# Design review: a minibinder against a DUF503 protein

The target is a DUF503 domain-containing protein from an Omnitrophica bacterium, possibly one domain of it. Its binding site spans a helix, the neighboring strands and nearby loops.

Target sequence: MFIGYLKVDIYIPYCHSLKEKRQIIARIKERLRNKFNVSVAEKPSDKWQRSELSFVCVNYTKSCLDEIMLKIEEYIRFHNDLHILDTQKEIL

Starting binder, 89 residues: MTLRMLIHQVEVYGRHLARRPDPISRRAGRRLLRLAGELKRARSRREVAARLAEVIEVLEEYKRESGGVDAELIDVLVRESAKMAARYQ

The binder's helix 1 runs across target Arg77, Phe78, Asp81 and His83 toward Pro13 and Tyr14, while its helix 4 meets target Tyr11, Arg50 and Leu85. All structures and binding effects here are computed, and none is measured. Substitutions always refer to the binder, and each design is built on the running best and compared with it.

## Helix 1 and the helix 4 flank

H16F replaces a histidine that rests against target Pro13 and Tyr14. It is predicted to weaken binding and is dropped. Phenylalanine touches the same residues, so the contacts do not explain the loss, though histidine's polarity may suit this loop.

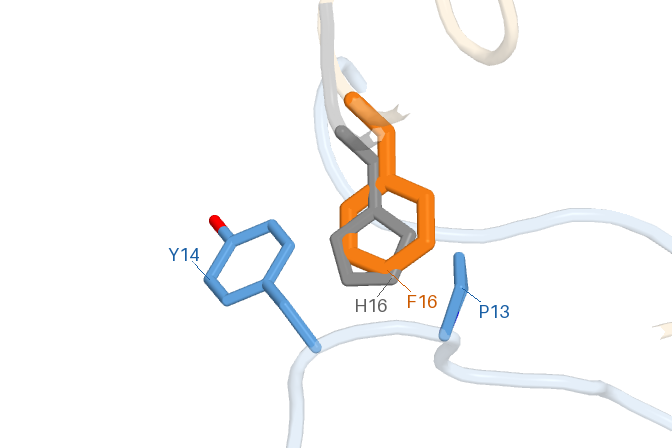
H16F beside target Pro13 and Tyr14, with the old side chain gray, the new one orange and the target's residues blue. In every panel, a dashed line is a polar contact in that particular model; a bond that most other predictions lack is treated as absent in the text.

R15M+E72Q changes an arginine with no lasting target contact and a glutamate that forms a salt bridge with target Arg50, close to the like charge of target Asp9. Computed binding goes down, and neither substitution is kept. The binder cannot be placed reliably. Losing the salt bridge is a plausible cause, but the two effects are not separated.

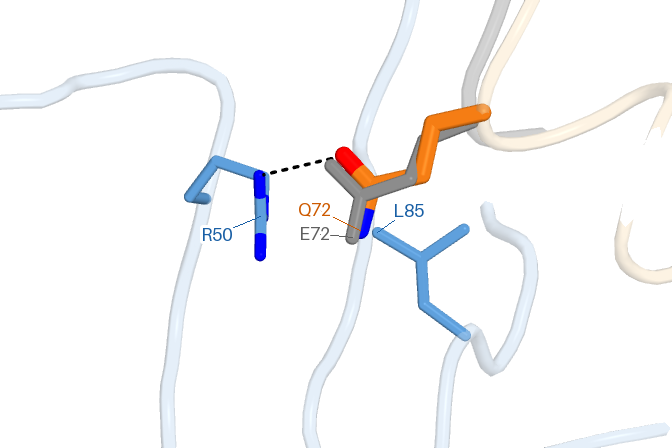
E72Q with target Arg50 and Leu85.

Q9V+H16I alters the histidine against target Pro13 and Tyr14, plus a glutamine that hydrogen-bonds to target His83 and the backbone of Arg77 and Leu82. This design is predicted to bind far worse and is discarded. No dependable arrangement emerges. Valine cannot make those hydrogen bonds, although Ile16 in the binder may share the blame.

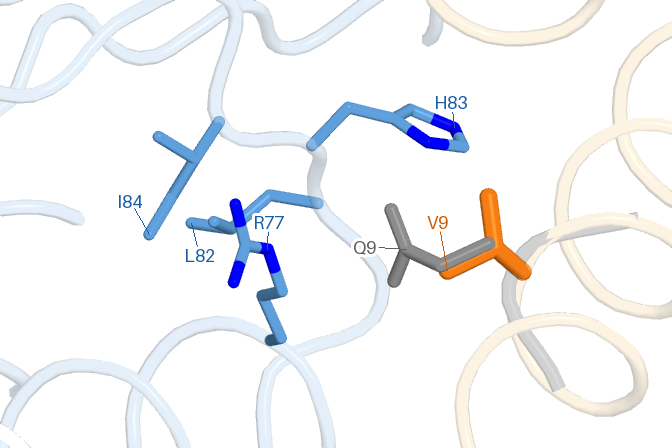
Q9V laid onto the earlier design's pose, with target Arg77, Leu82, His83 and Ile84.

V12L lengthens a side chain lying against target Asp81 and His83. It is predicted to strengthen binding and becomes the running best. Leucine keeps both contacts, while binder His8 gains a hydrogen bond to target Asp81 and binder Gln9 settles against target Arg77. The extra carbon probably fills the space better and adjusts how the helix sits.

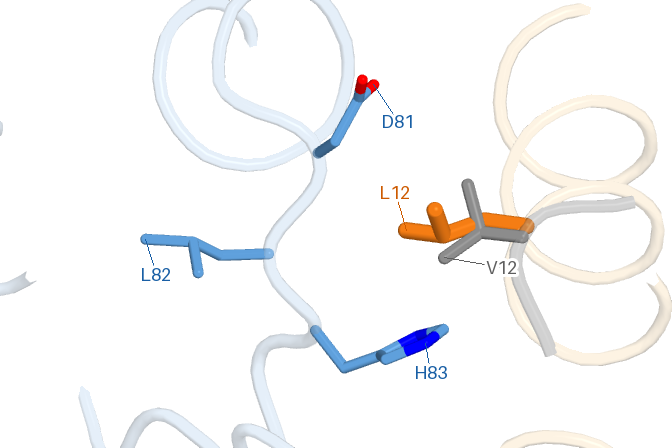
V12L with target Asp81, Leu82 and His83.

E72S+L73I changes two helix 4 residues: the glutamate pairs with target Arg50 and touches Leu85, and the leucine contacts target Tyr11, His83 and Leu85. The pair comes out far behind in the prediction and is dropped. Both new residues retain the packing, and binder Arg19 reaches target Tyr14. However, the salt bridge disappears, as do binder Asp70's contacts with target Tyr11 and binder His8's bond to target Asp81. The missing charge, isoleucine's branching near the backbone, or both could be responsible.

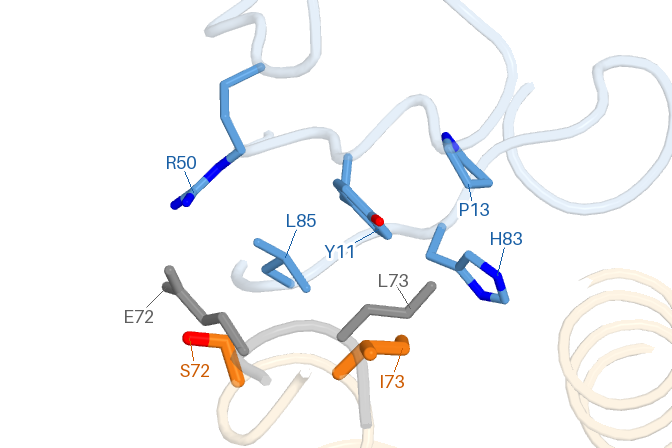
E72S+L73I with target Tyr11, Pro13, Arg50, His83 and Leu85.

## Around target Arg77 and Phe78

Q9H puts a ring in place of the glutamine bonded to target His83 and the backbone of Arg77 and Leu82. Computed binding falls sharply, so glutamine stays. The binder's position becomes uncertain, suggesting that a rigid ring cannot present its polar atoms where the flexible amide does.

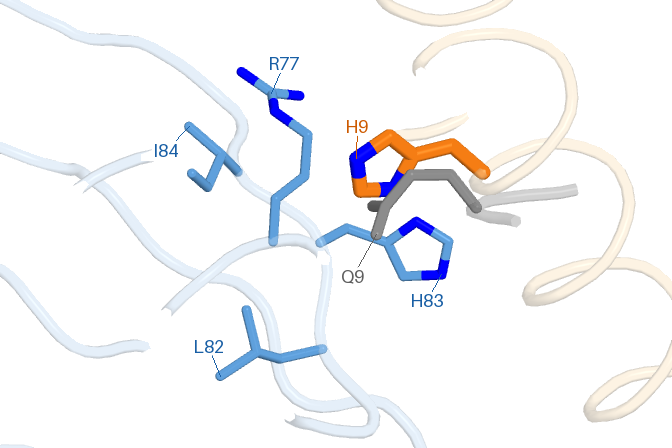
Q9H with target Arg77, Leu82, His83 and Ile84.

R4K exchanges an arginine lying on target Phe78 for another long, positive residue. It is predicted to be harmless but brings no gain and is not adopted. Lysine makes the same contact, so either side chain seems able to cover the ring.

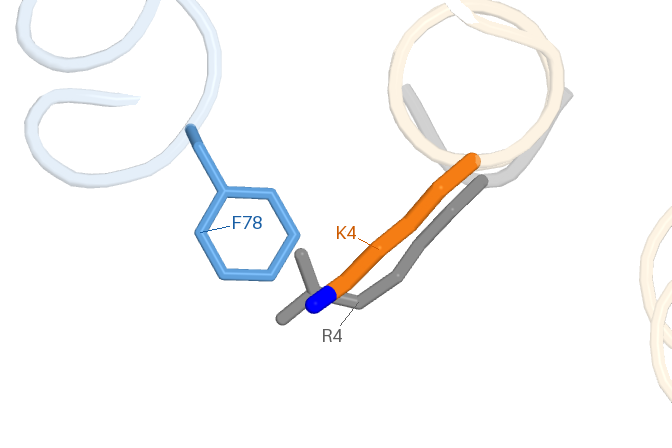
R4K beside target Phe78.

M5Y+R20F replaces a methionine against target Arg77 and a loop arginine that grazes target Pro13. The pair is predicted to be very harmful and is set aside. The prediction offers no trustworthy placement. Tyrosine may crowd the target helix, but the loop substitution could matter as much.

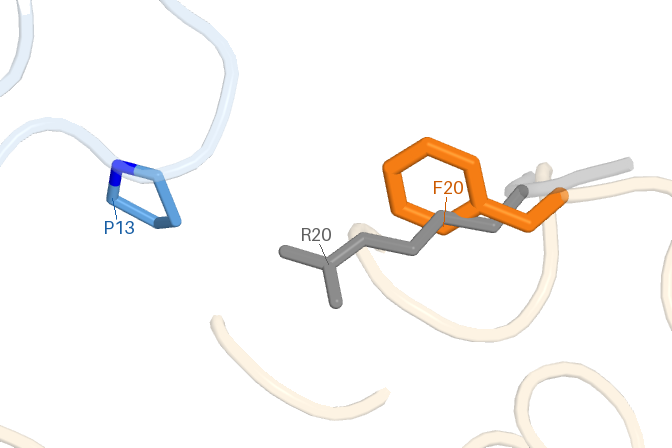
R20F laid onto the earlier design's pose, near target Pro13.

## The target's strands and the Pro13 loop

D70H changes a loop aspartate that touches and hydrogen-bonds to target Tyr11. Computed binding is about level, and aspartate stays. Histidine only brushes that tyrosine, and binder His8 and His16 lose contacts with target Asp81 and Pro13, respectively. These interactions appear dispensable here.

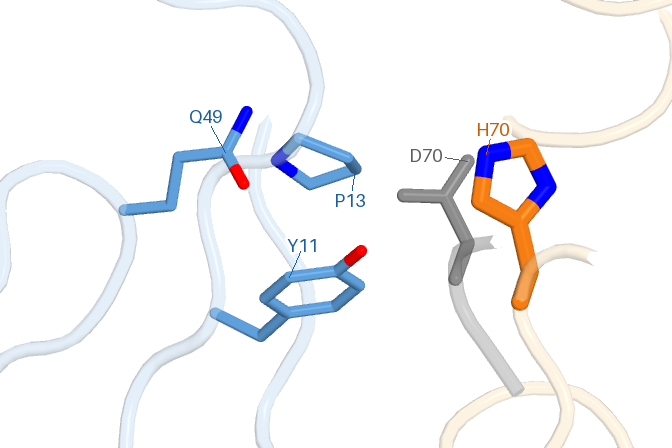
D70H with target Tyr11, Pro13 and Gln49.

Y13L+H16W replaces a tyrosine in slight contact with target His83 and the histidine that lies on target Pro13 and Tyr14, bonding to the proline's backbone. The design is predicted to bind worse and is dropped. Leucine still skims target His83, and tryptophan keeps the packing without the hydrogen bond. Binder Met5 gains target Glu73, but binder Gln9 loses its packing with target Arg77 and its bond to Leu82, and binder His8 lets go of target Asp81. Either substitution may shift helix 1.

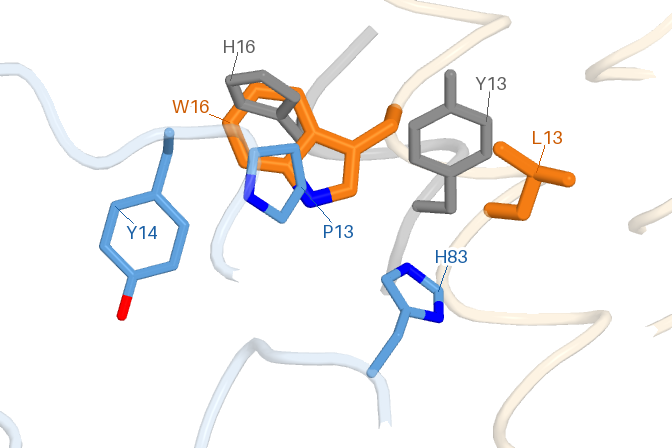
Y13L+H16W with target Pro13, Tyr14 and His83.

Q9A shortens the glutamine that links target Arg77, Leu82 and His83. It is predicted to weaken binding greatly and is not kept. The binder has no well-defined position. Since alanine suits helices and adds no bulk, the missing side-chain interactions are the likely cause.

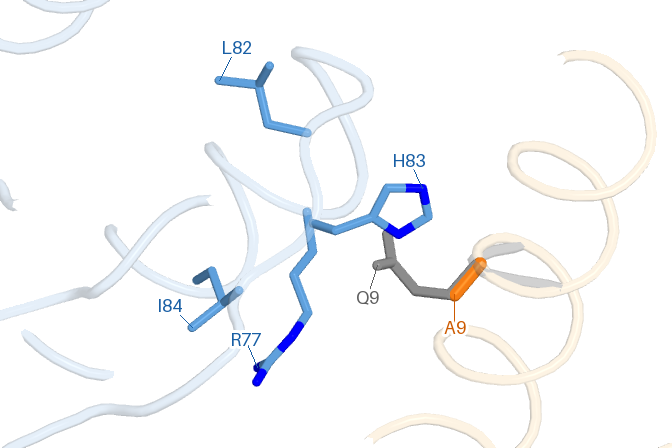
Q9A laid onto the earlier design's pose, with target Arg77, Leu82, His83 and Ile84.

E72D shortens the acid that pairs with target Arg50, touches Leu85 and sits near Asp9. The prediction is essentially unchanged, and glutamate stays. Aspartate keeps only the salt bridge, which suggests that charge matters more here than length.

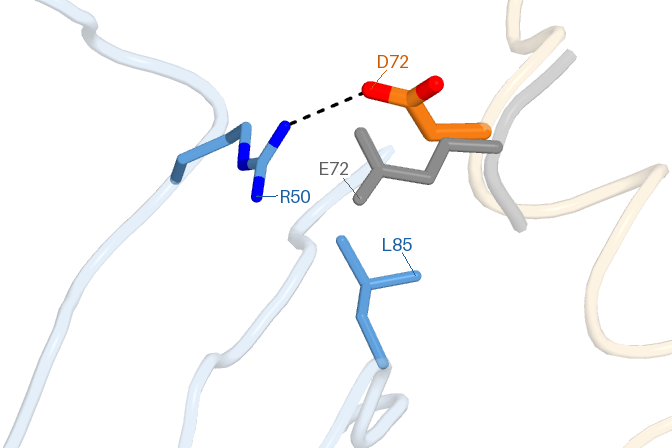
E72D with target Arg50 and Leu85.

R20Y changes only the loop arginine at the edge of target Pro13. Computed binding drops steeply, and the design is discarded. Tyrosine finds no stable target contact, and binder His8 loses its bond to target Asp81. That bond also vanishes without cost in D70H, so the contacts do not explain this result.

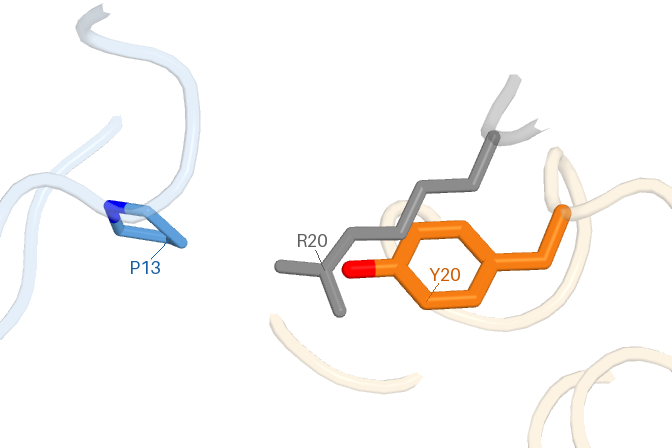
R20Y near target Pro13.

## Around target His83 and Tyr11

Q9E+D70Y puts an acid in place of the glutamine bonded to target Arg77, Leu82 and His83, and a ring in place of the aspartate bonded to target Tyr11. The pair comes out ahead in the prediction and becomes the running best. Binder Glu9 lies against target Arg77 and His83, forms a salt bridge with the former, and hydrogen-bonds to the latter and the Ile84 backbone. Binder Tyr70 only grazes target Tyr11 and Pro13. Binder Met5 gains target Glu73, while binder His8 and His16 lose their contacts with target Asp81 and Pro13. Glutamate plausibly helps by adding complementary charge at glutamine's length, but its effect is not isolated.

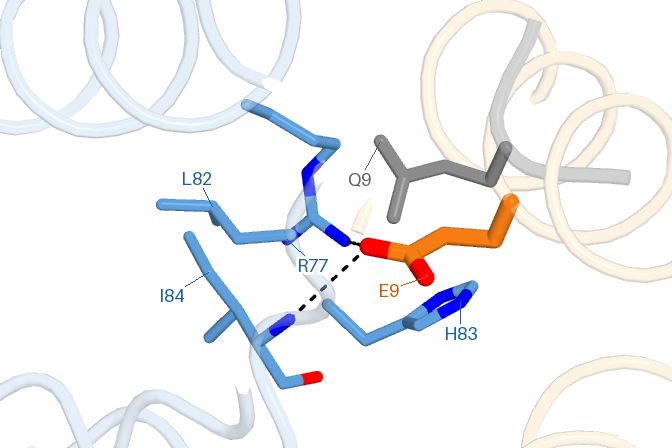
Q9E with target Arg77, Leu82, His83 and Ile84.

Y70H puts a smaller ring where tyrosine brushes target Tyr11 and Pro13. Computed binding goes up, making this the running best. Histidine touches the same residues just as lightly, so the contacts offer no explanation. Because histidine merely matches aspartate in the earlier background, this may reflect relief from a cost of tyrosine.

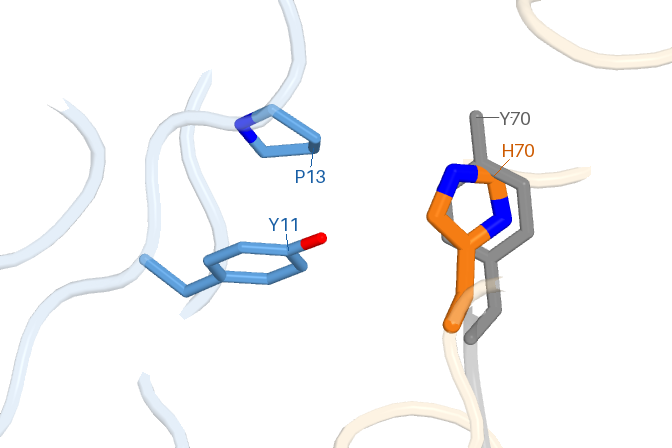
Y70H with target Tyr11 and Pro13.

H8Y+L12E replaces a histidine that lies on target Arg77 and Phe78, bonding to the arginine's backbone, and a leucine now nestled among target Tyr14, Asp81, Leu82 and His83. The design is predicted to bind far worse and is dropped. No reliable complex emerges. Glutamate could be repelled by target Asp81, and tyrosine may fit poorly, but neither is tested alone.

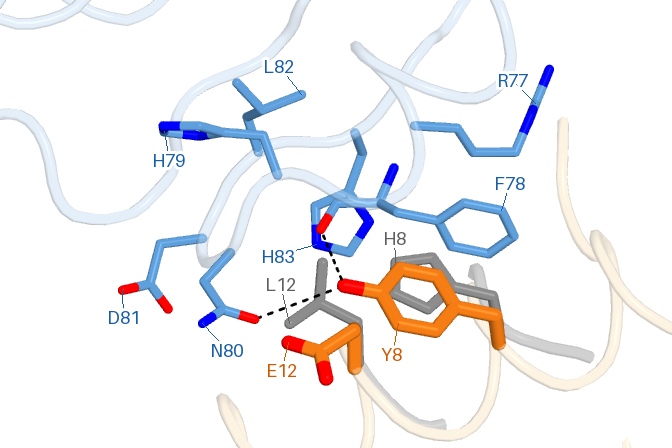
H8Y+L12E with the target stretch from Arg77 to His83.

## The whole interface

The best design overall carries Q9E+V12L+D70H relative to the start. It is predicted to bind far better, and its interface is modelled with confidence.

Final binder: MTLRMLIHEVELYGRHLARRPDPISRRAGRRLLRLAGELKRARSRREVAARLAEVIEVLEEYKRESGGVHAELIDVLVRESAKMAARYQ

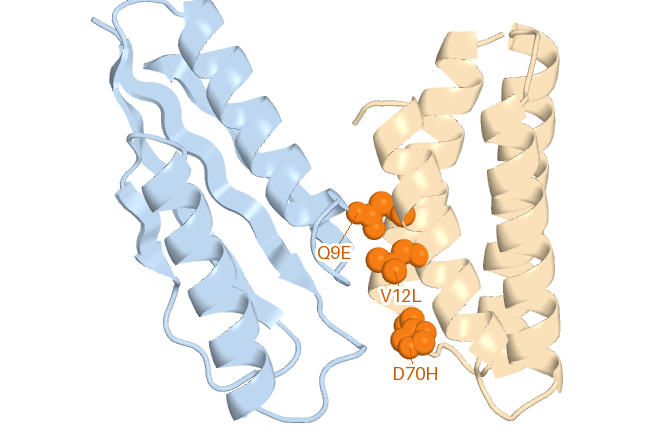
The final complex, with the target pale blue, the binder pale orange and side chains that differ from the start as orange spheres.

On binder helix 1, the predictions favor a long, flexible polar residue at position 9, with glutamate pairing with target Arg77, and leucine at position 12 against target Asp81 and His83. Binder Met5, His8 and an arginine or lysine at position 4 cover target Phe78, while binder His16 meets target Tyr14. On helix 4, they favor an acid at position 72 facing target Arg50, with binder Leu73 and Val76 retained over target Leu85. Histidine suits loop position 70 better than tyrosine.

The predictions argue against alanine or histidine at binder position 9, phenylalanine at 16 and tyrosine at 20. On the weaker evidence of paired substitutions, they also disfavor valine at 9, other hydrophobic residues at 16, a neutral residue at 72, an acid at 12, and tyrosine at 5 or 8.